The target is a CoA-binding domain-containing protein from the TACK group, possibly a single domain of it: MVEVGKVAEDLRPFFEPSSIAVVGASRHVNKAGHVIFKNLAENKRKGLLRAELYPVNPKAKSILGFDCYPSLRRVPGPVELVVIVVPARLVPEIMRDAARKEARAIIIISPGFSEVGNHELEAAVVRIGRDAGMRILGPNCVGVFDP

The starting binder is a nanobody of 126 residues: QVQLVESGGGLVQAGDSLRLSCAASGRTSSIYAMAWFRQAPGKEREFVAAINRSGDSTYYADSVRGRFTISKDNAKNTVNLRMNSLKSEDTAIYYCAAGEIDEPYLYERLYFYAYWGQGTQVTVSS

The site combines nonpolar target residues from helices (F14, F15, I36, L40), strands (I107, I108, L137) and loops (L48, L49, I109) with the polar N39 and N43. The nanobody meets it mainly through CDR3, with framework residues E44, R45 and W116 near the target's L48 and R50. Both chains are numbered sequentially, without an antibody numbering scheme. All structures and effects on binding described here are computed, and none has been tested experimentally.

The first trial substitutes R109W in the nanobody, and computed binding goes up. Arginine rested against the target's F15, whereas tryptophan reaches L40, V83 and I107 and hydrogen-bonds to the F14 backbone. An uncharged ring probably suits these nonpolar surroundings better, enough to outweigh the loss of a salt bridge between framework E44 and target R50. This variant becomes the current lead.

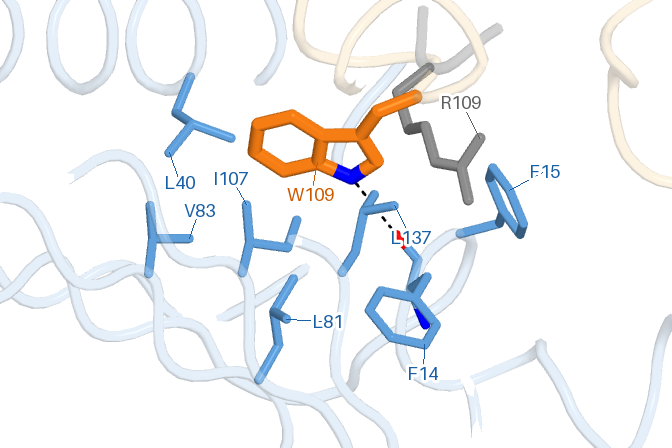
R109W beside target F14, F15, L40, V83 and I107, with the old side chain in gray, the new one in orange and target residues in blue. These views use one predicted model apiece and draw its polar contacts as dashes; the text goes by what most predictions agree on, which may be fewer bonds.

F112Y, tried next, brings a large predicted loss. The backbone of F112 hydrogen-bonds to the target's N39, but the tyrosine variant cannot be placed reliably on the target. Since the ring lay against I36 and I107 in the starting design, an added hydroxyl may find neither room nor a polar partner.

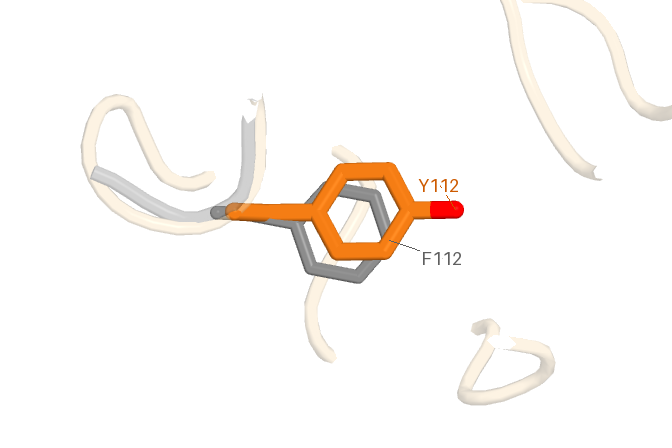
F112Y laid onto the earlier pose, with no target residue close enough to draw.

With Y113I, the design scores far below the current lead, and its binding position is uncertain. Y113 contacts the target through a backbone hydrogen bond to N43, which isoleucine could in principle also make. The β-branched side chain may instead disturb the shape of CDR3.

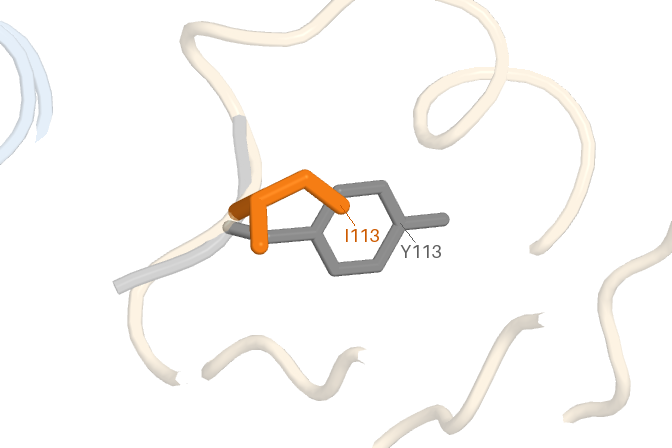
Y113I superimposed on the earlier pose, with no target residue in drawing range.

The substitution I101R is predicted to be very harmful. Isoleucine lies against the target's V35 and I36, while the arginine variant has no dependable modeled placement. A long, positively charged side chain plausibly fits poorly on this nonpolar patch, close to the target's K38.

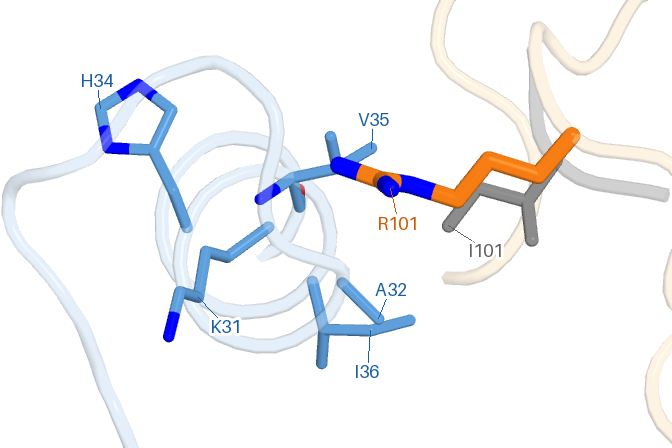
I101R laid onto the earlier pose, near target K31, H34, V35 and I36.

E108R yields a predicted gain. Glutamate only grazed the target's F15, whereas arginine lies against F145, which the binder's W109 now also reaches. An aromatic ring is generally a better partner for arginine than for a carboxylate, which may explain the result. The current lead now carries E108R and R109W.

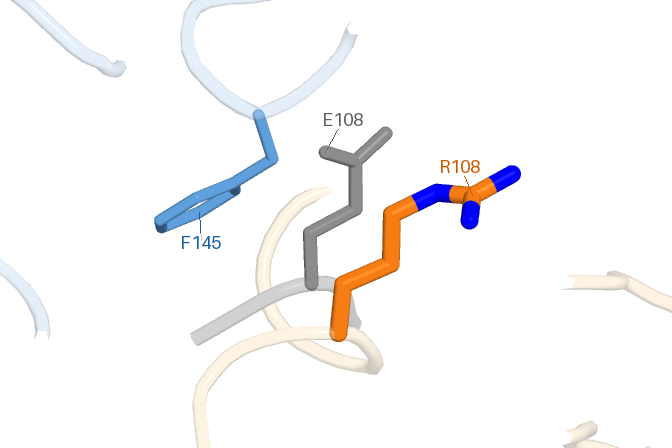
E108R with target F145.

When Y105P and A114N are introduced together, computed binding goes down. Y105 hydrogen-bonds to the backbone of target I108 and covers L137, G138 and P139; proline loses the bond and merely skims that surface. At position 114, a backbone hydrogen bond to the target's K46 gives way to packing against N39. This trial alone cannot apportion the loss.

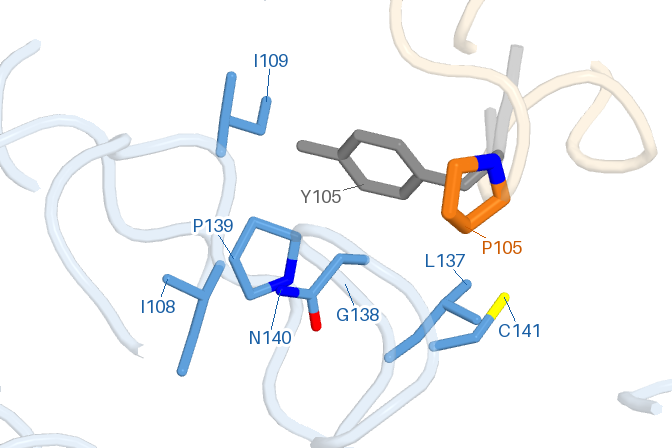
Y105P near target I108, L137, G138, P139 and C141.

Y105P on its own also scores below the current lead, so A114N is not needed for a loss. Proline touches the target's G138 and P139 but gives up L137 and the bond to I108. Its small ring seems unable to replace tyrosine's reach and hydrogen bonding.

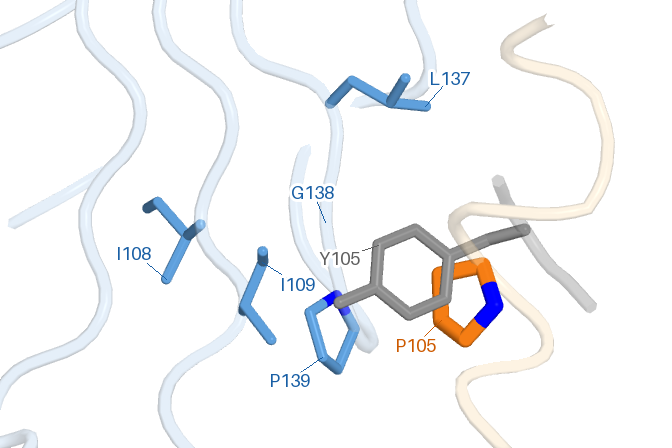
Y105P with target I108, I109, L137, G138 and P139.

The next trial pairs R108F with W109I, and computed binding rises sharply. Both positions release the target's F145: F108 only brushes F15, and I109 settles against F15, giving up tryptophan's contacts with F14, L40 and I107. The binder's Y111 now hydrogen-bonds to the F14 backbone, packs against that residue and regains a backbone bond to N43. A smaller residue at 109 may let Y111 seat better, although neither substitution can be credited separately. Both are carried into the current lead.

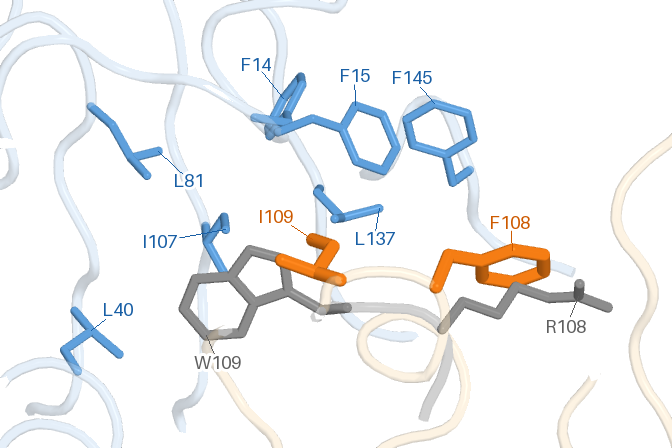
R108F and W109I among target F14, F15, L40, I107 and F145.

I109Y produces a large predicted loss. The side chain's contact shifts from the target's F15 to F14, which does little to explain so large an effect. Tyrosine may compete for space with Y111, but bulk is not a general explanation, since tryptophan improved on arginine here in the starting design.

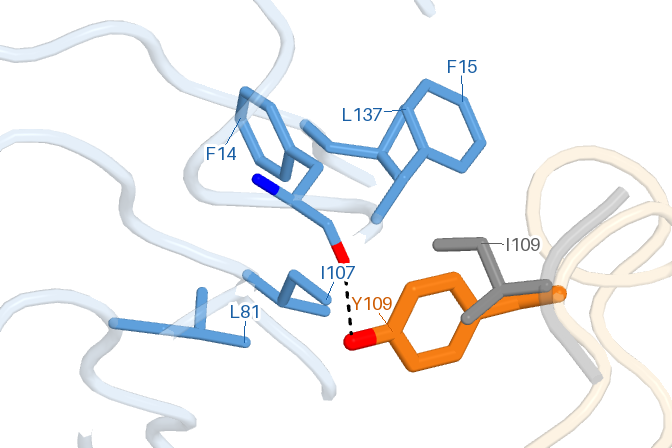
I109Y near target F14, F15, L81, I107 and L137.

I101V is predicted to be harmless. Valine touches the target's I36 just as isoleucine does, suggesting that the extra carbon adds little. With no advantage to the change, the current lead keeps I101.

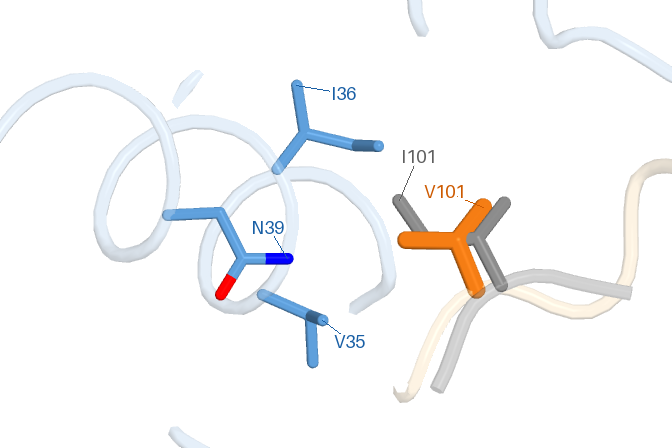
I101V beside target V35, I36 and N39.

After F108V, computed binding stays about level. Valine packs against the target's F15 and F145, where phenylalanine made only glancing contact with F15. The position evidently does not need an aromatic ring, and the added contacts bring no clear benefit, so F108 stays.

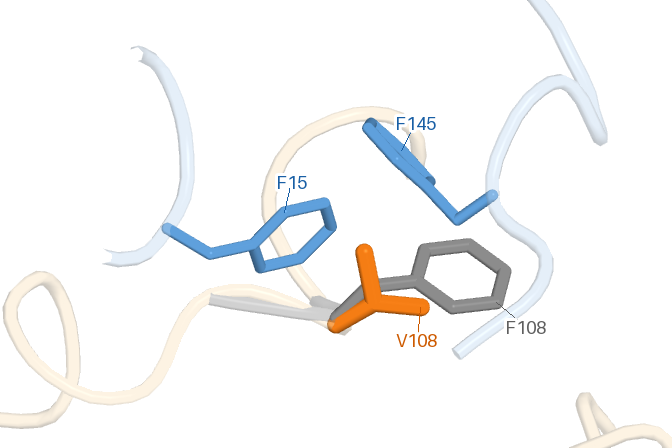
F108V with target F15 and F145.

The I101H variant scores about the same as the current lead and is not adopted. Histidine loses the contact with target I36 and forms no stable replacement, while the binder's E100 gains a hydrogen bond to N39. Packing at 101 thus appears dispensable in this background, and the earlier arginine result may reflect charge or length more than lost contact.

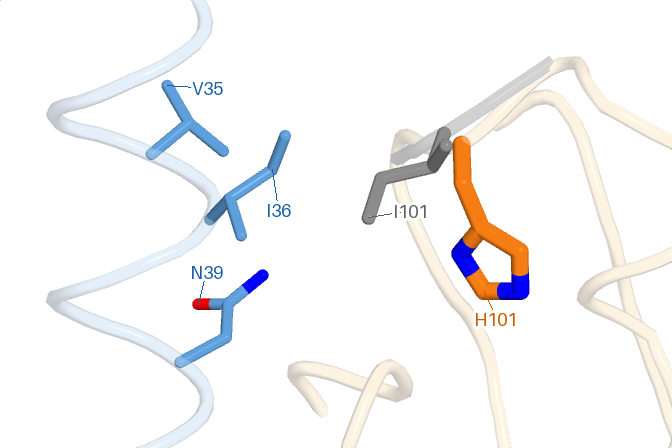
I101H near target V35, I36 and N39.

Y105P is now tried with F108 and I109 in place, and again it is predicted to be harmful. Proline retains only the target's L137, losing G138, P139 and the hydrogen bond to I108. Binder Y111 and F112 also lose packing against F14 and I109 of the target, respectively, suggesting that Y105 helps position the rest of the loop.

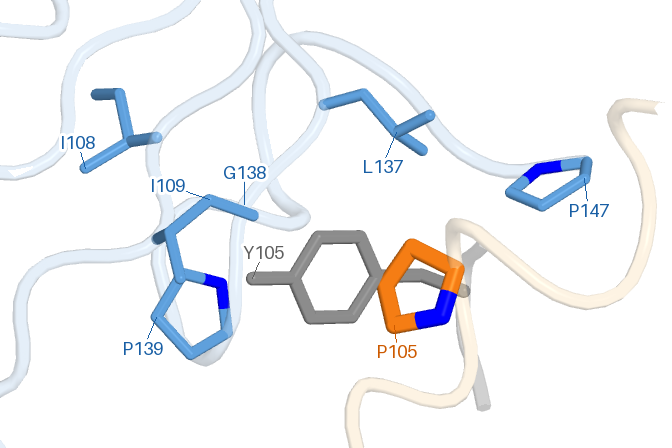
Y105P among target I108, L137, G138, P139 and P147.

Y113F leaves computed binding essentially unchanged. The backbone hydrogen bond to the target's N43 persists, so the hydroxyl appears unnecessary. Taken with the isoleucine result, this suggests that an aromatic ring here supports the loop's conformation. The current lead retains tyrosine.

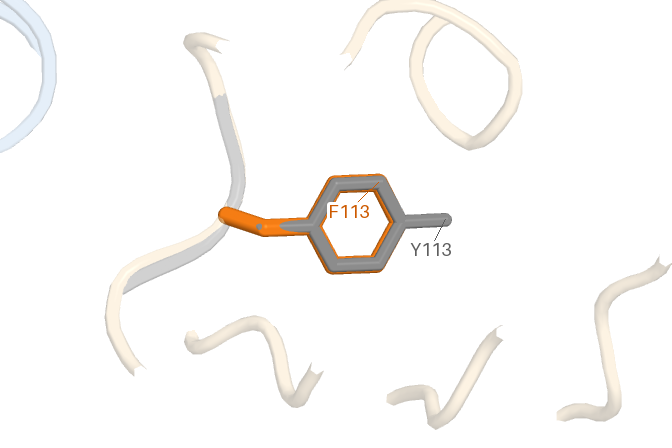
Y113F, with no target residue near enough to be shown.

With F112S, computed binding falls steeply. Serine keeps the backbone hydrogen bond to the target's N39 but abandons the packing against I36, L40, I107 and I109, and the neighboring Y111 loses its bond to N43. Since tyrosine also fared badly, this pocket appears to need a side chain that is both large and wholly nonpolar.

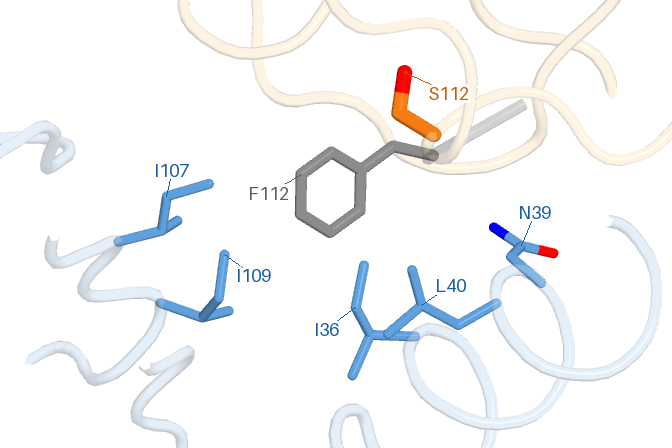
F112S with target I36, N39, L40, I107 and I109.

Combining E103F with Y105P gives neither a predicted gain nor a loss. Glutamate hardly reached the target's I109, whereas F103 packs against I109 and G138; P105 touches L137 and C141 but lacks the bond to I108. Because Y105P alone scored below this same lead, F103 seems to compensate, perhaps by covering surface that tyrosine vacates. The binder also shifts on the target, which complicates that reading. The pair is not kept.

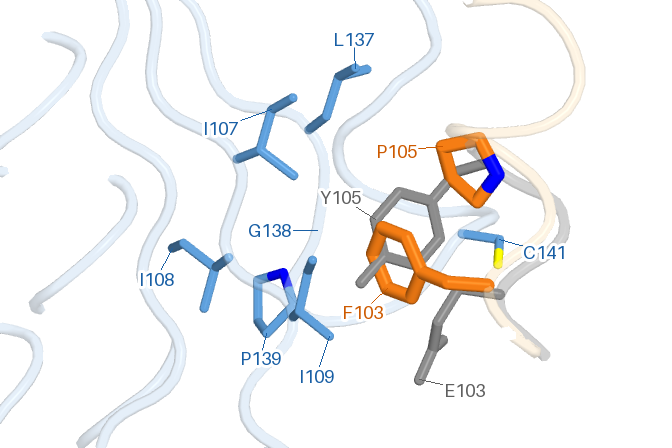
E103F and Y105P near target I108, I109, L137, G138 and C141.

L106F and L110F together score far below the current lead. F106 extends from the target's I109 to I36 and I107, while F110 stays on L48 as leucine did. The binder's F112 loses contact with target I109, so the new ring at 106 may be crowding its pocket, though the share due to each substitution is unknown.

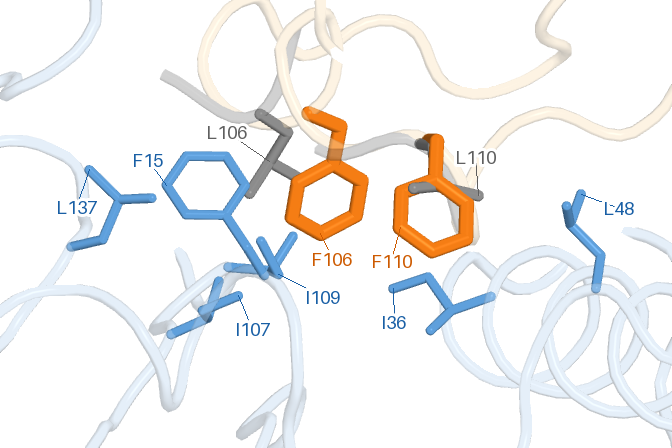
L106F and L110F with target I36, L48, I107 and I109.

The best design overall carries E108F and R109I relative to the start, scores far above it, and has a confidently predicted interface: QVQLVESGGGLVQAGDSLRLSCAASGRTSSIYAMAWFRQAPGKEREFVAAINRSGDSTYYADSVRGRFTISKDNAKNTVNLRMNSLKSEDTAIYYCAAGEIDEPYLYFILYFYAYWGQGTQVTVSS

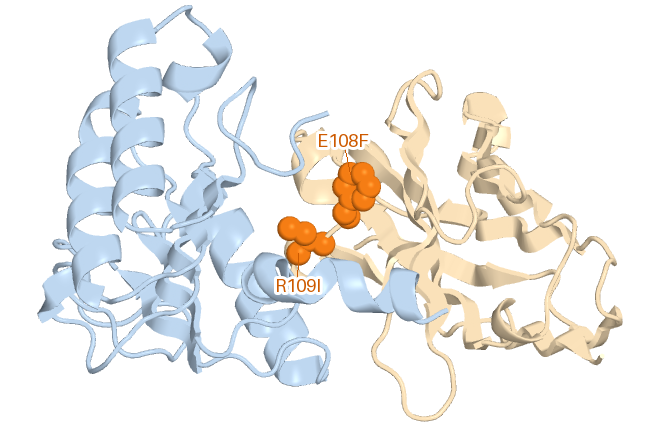
The final complex, with the target in pale blue, the binder in pale orange and side chains that differ from the start as orange spheres.

For this target, the predictions favor a largely nonpolar CDR3 surface secured by hydrogen bonds involving backbone atoms. Phenylalanine at 112 fills the space among the target's I36, L40, I107 and I109, and tyrosine at 105 covers L137 to P139 while bonding to I108. Isoleucine at 109 rests on F15, best paired with a nonpolar residue at 108, either phenylalanine or valine. Y111, never varied, lies among F14, F15, L40 and L49, and the backbone from 111 to 113 engages N39 and N43. Position 113 does well with tyrosine or phenylalanine, while 101 accepts isoleucine, valine or histidine.

The predictions argue against tyrosine or serine at 112, isoleucine at 113, arginine at 101, tyrosine at 109, uncompensated proline at 105, and enlarging both leucines at 106 and 110 to phenylalanine. Additional contact does not by itself improve computed binding here, and the favored side chains appear to be those that leave Y105, Y111 and F112 well seated.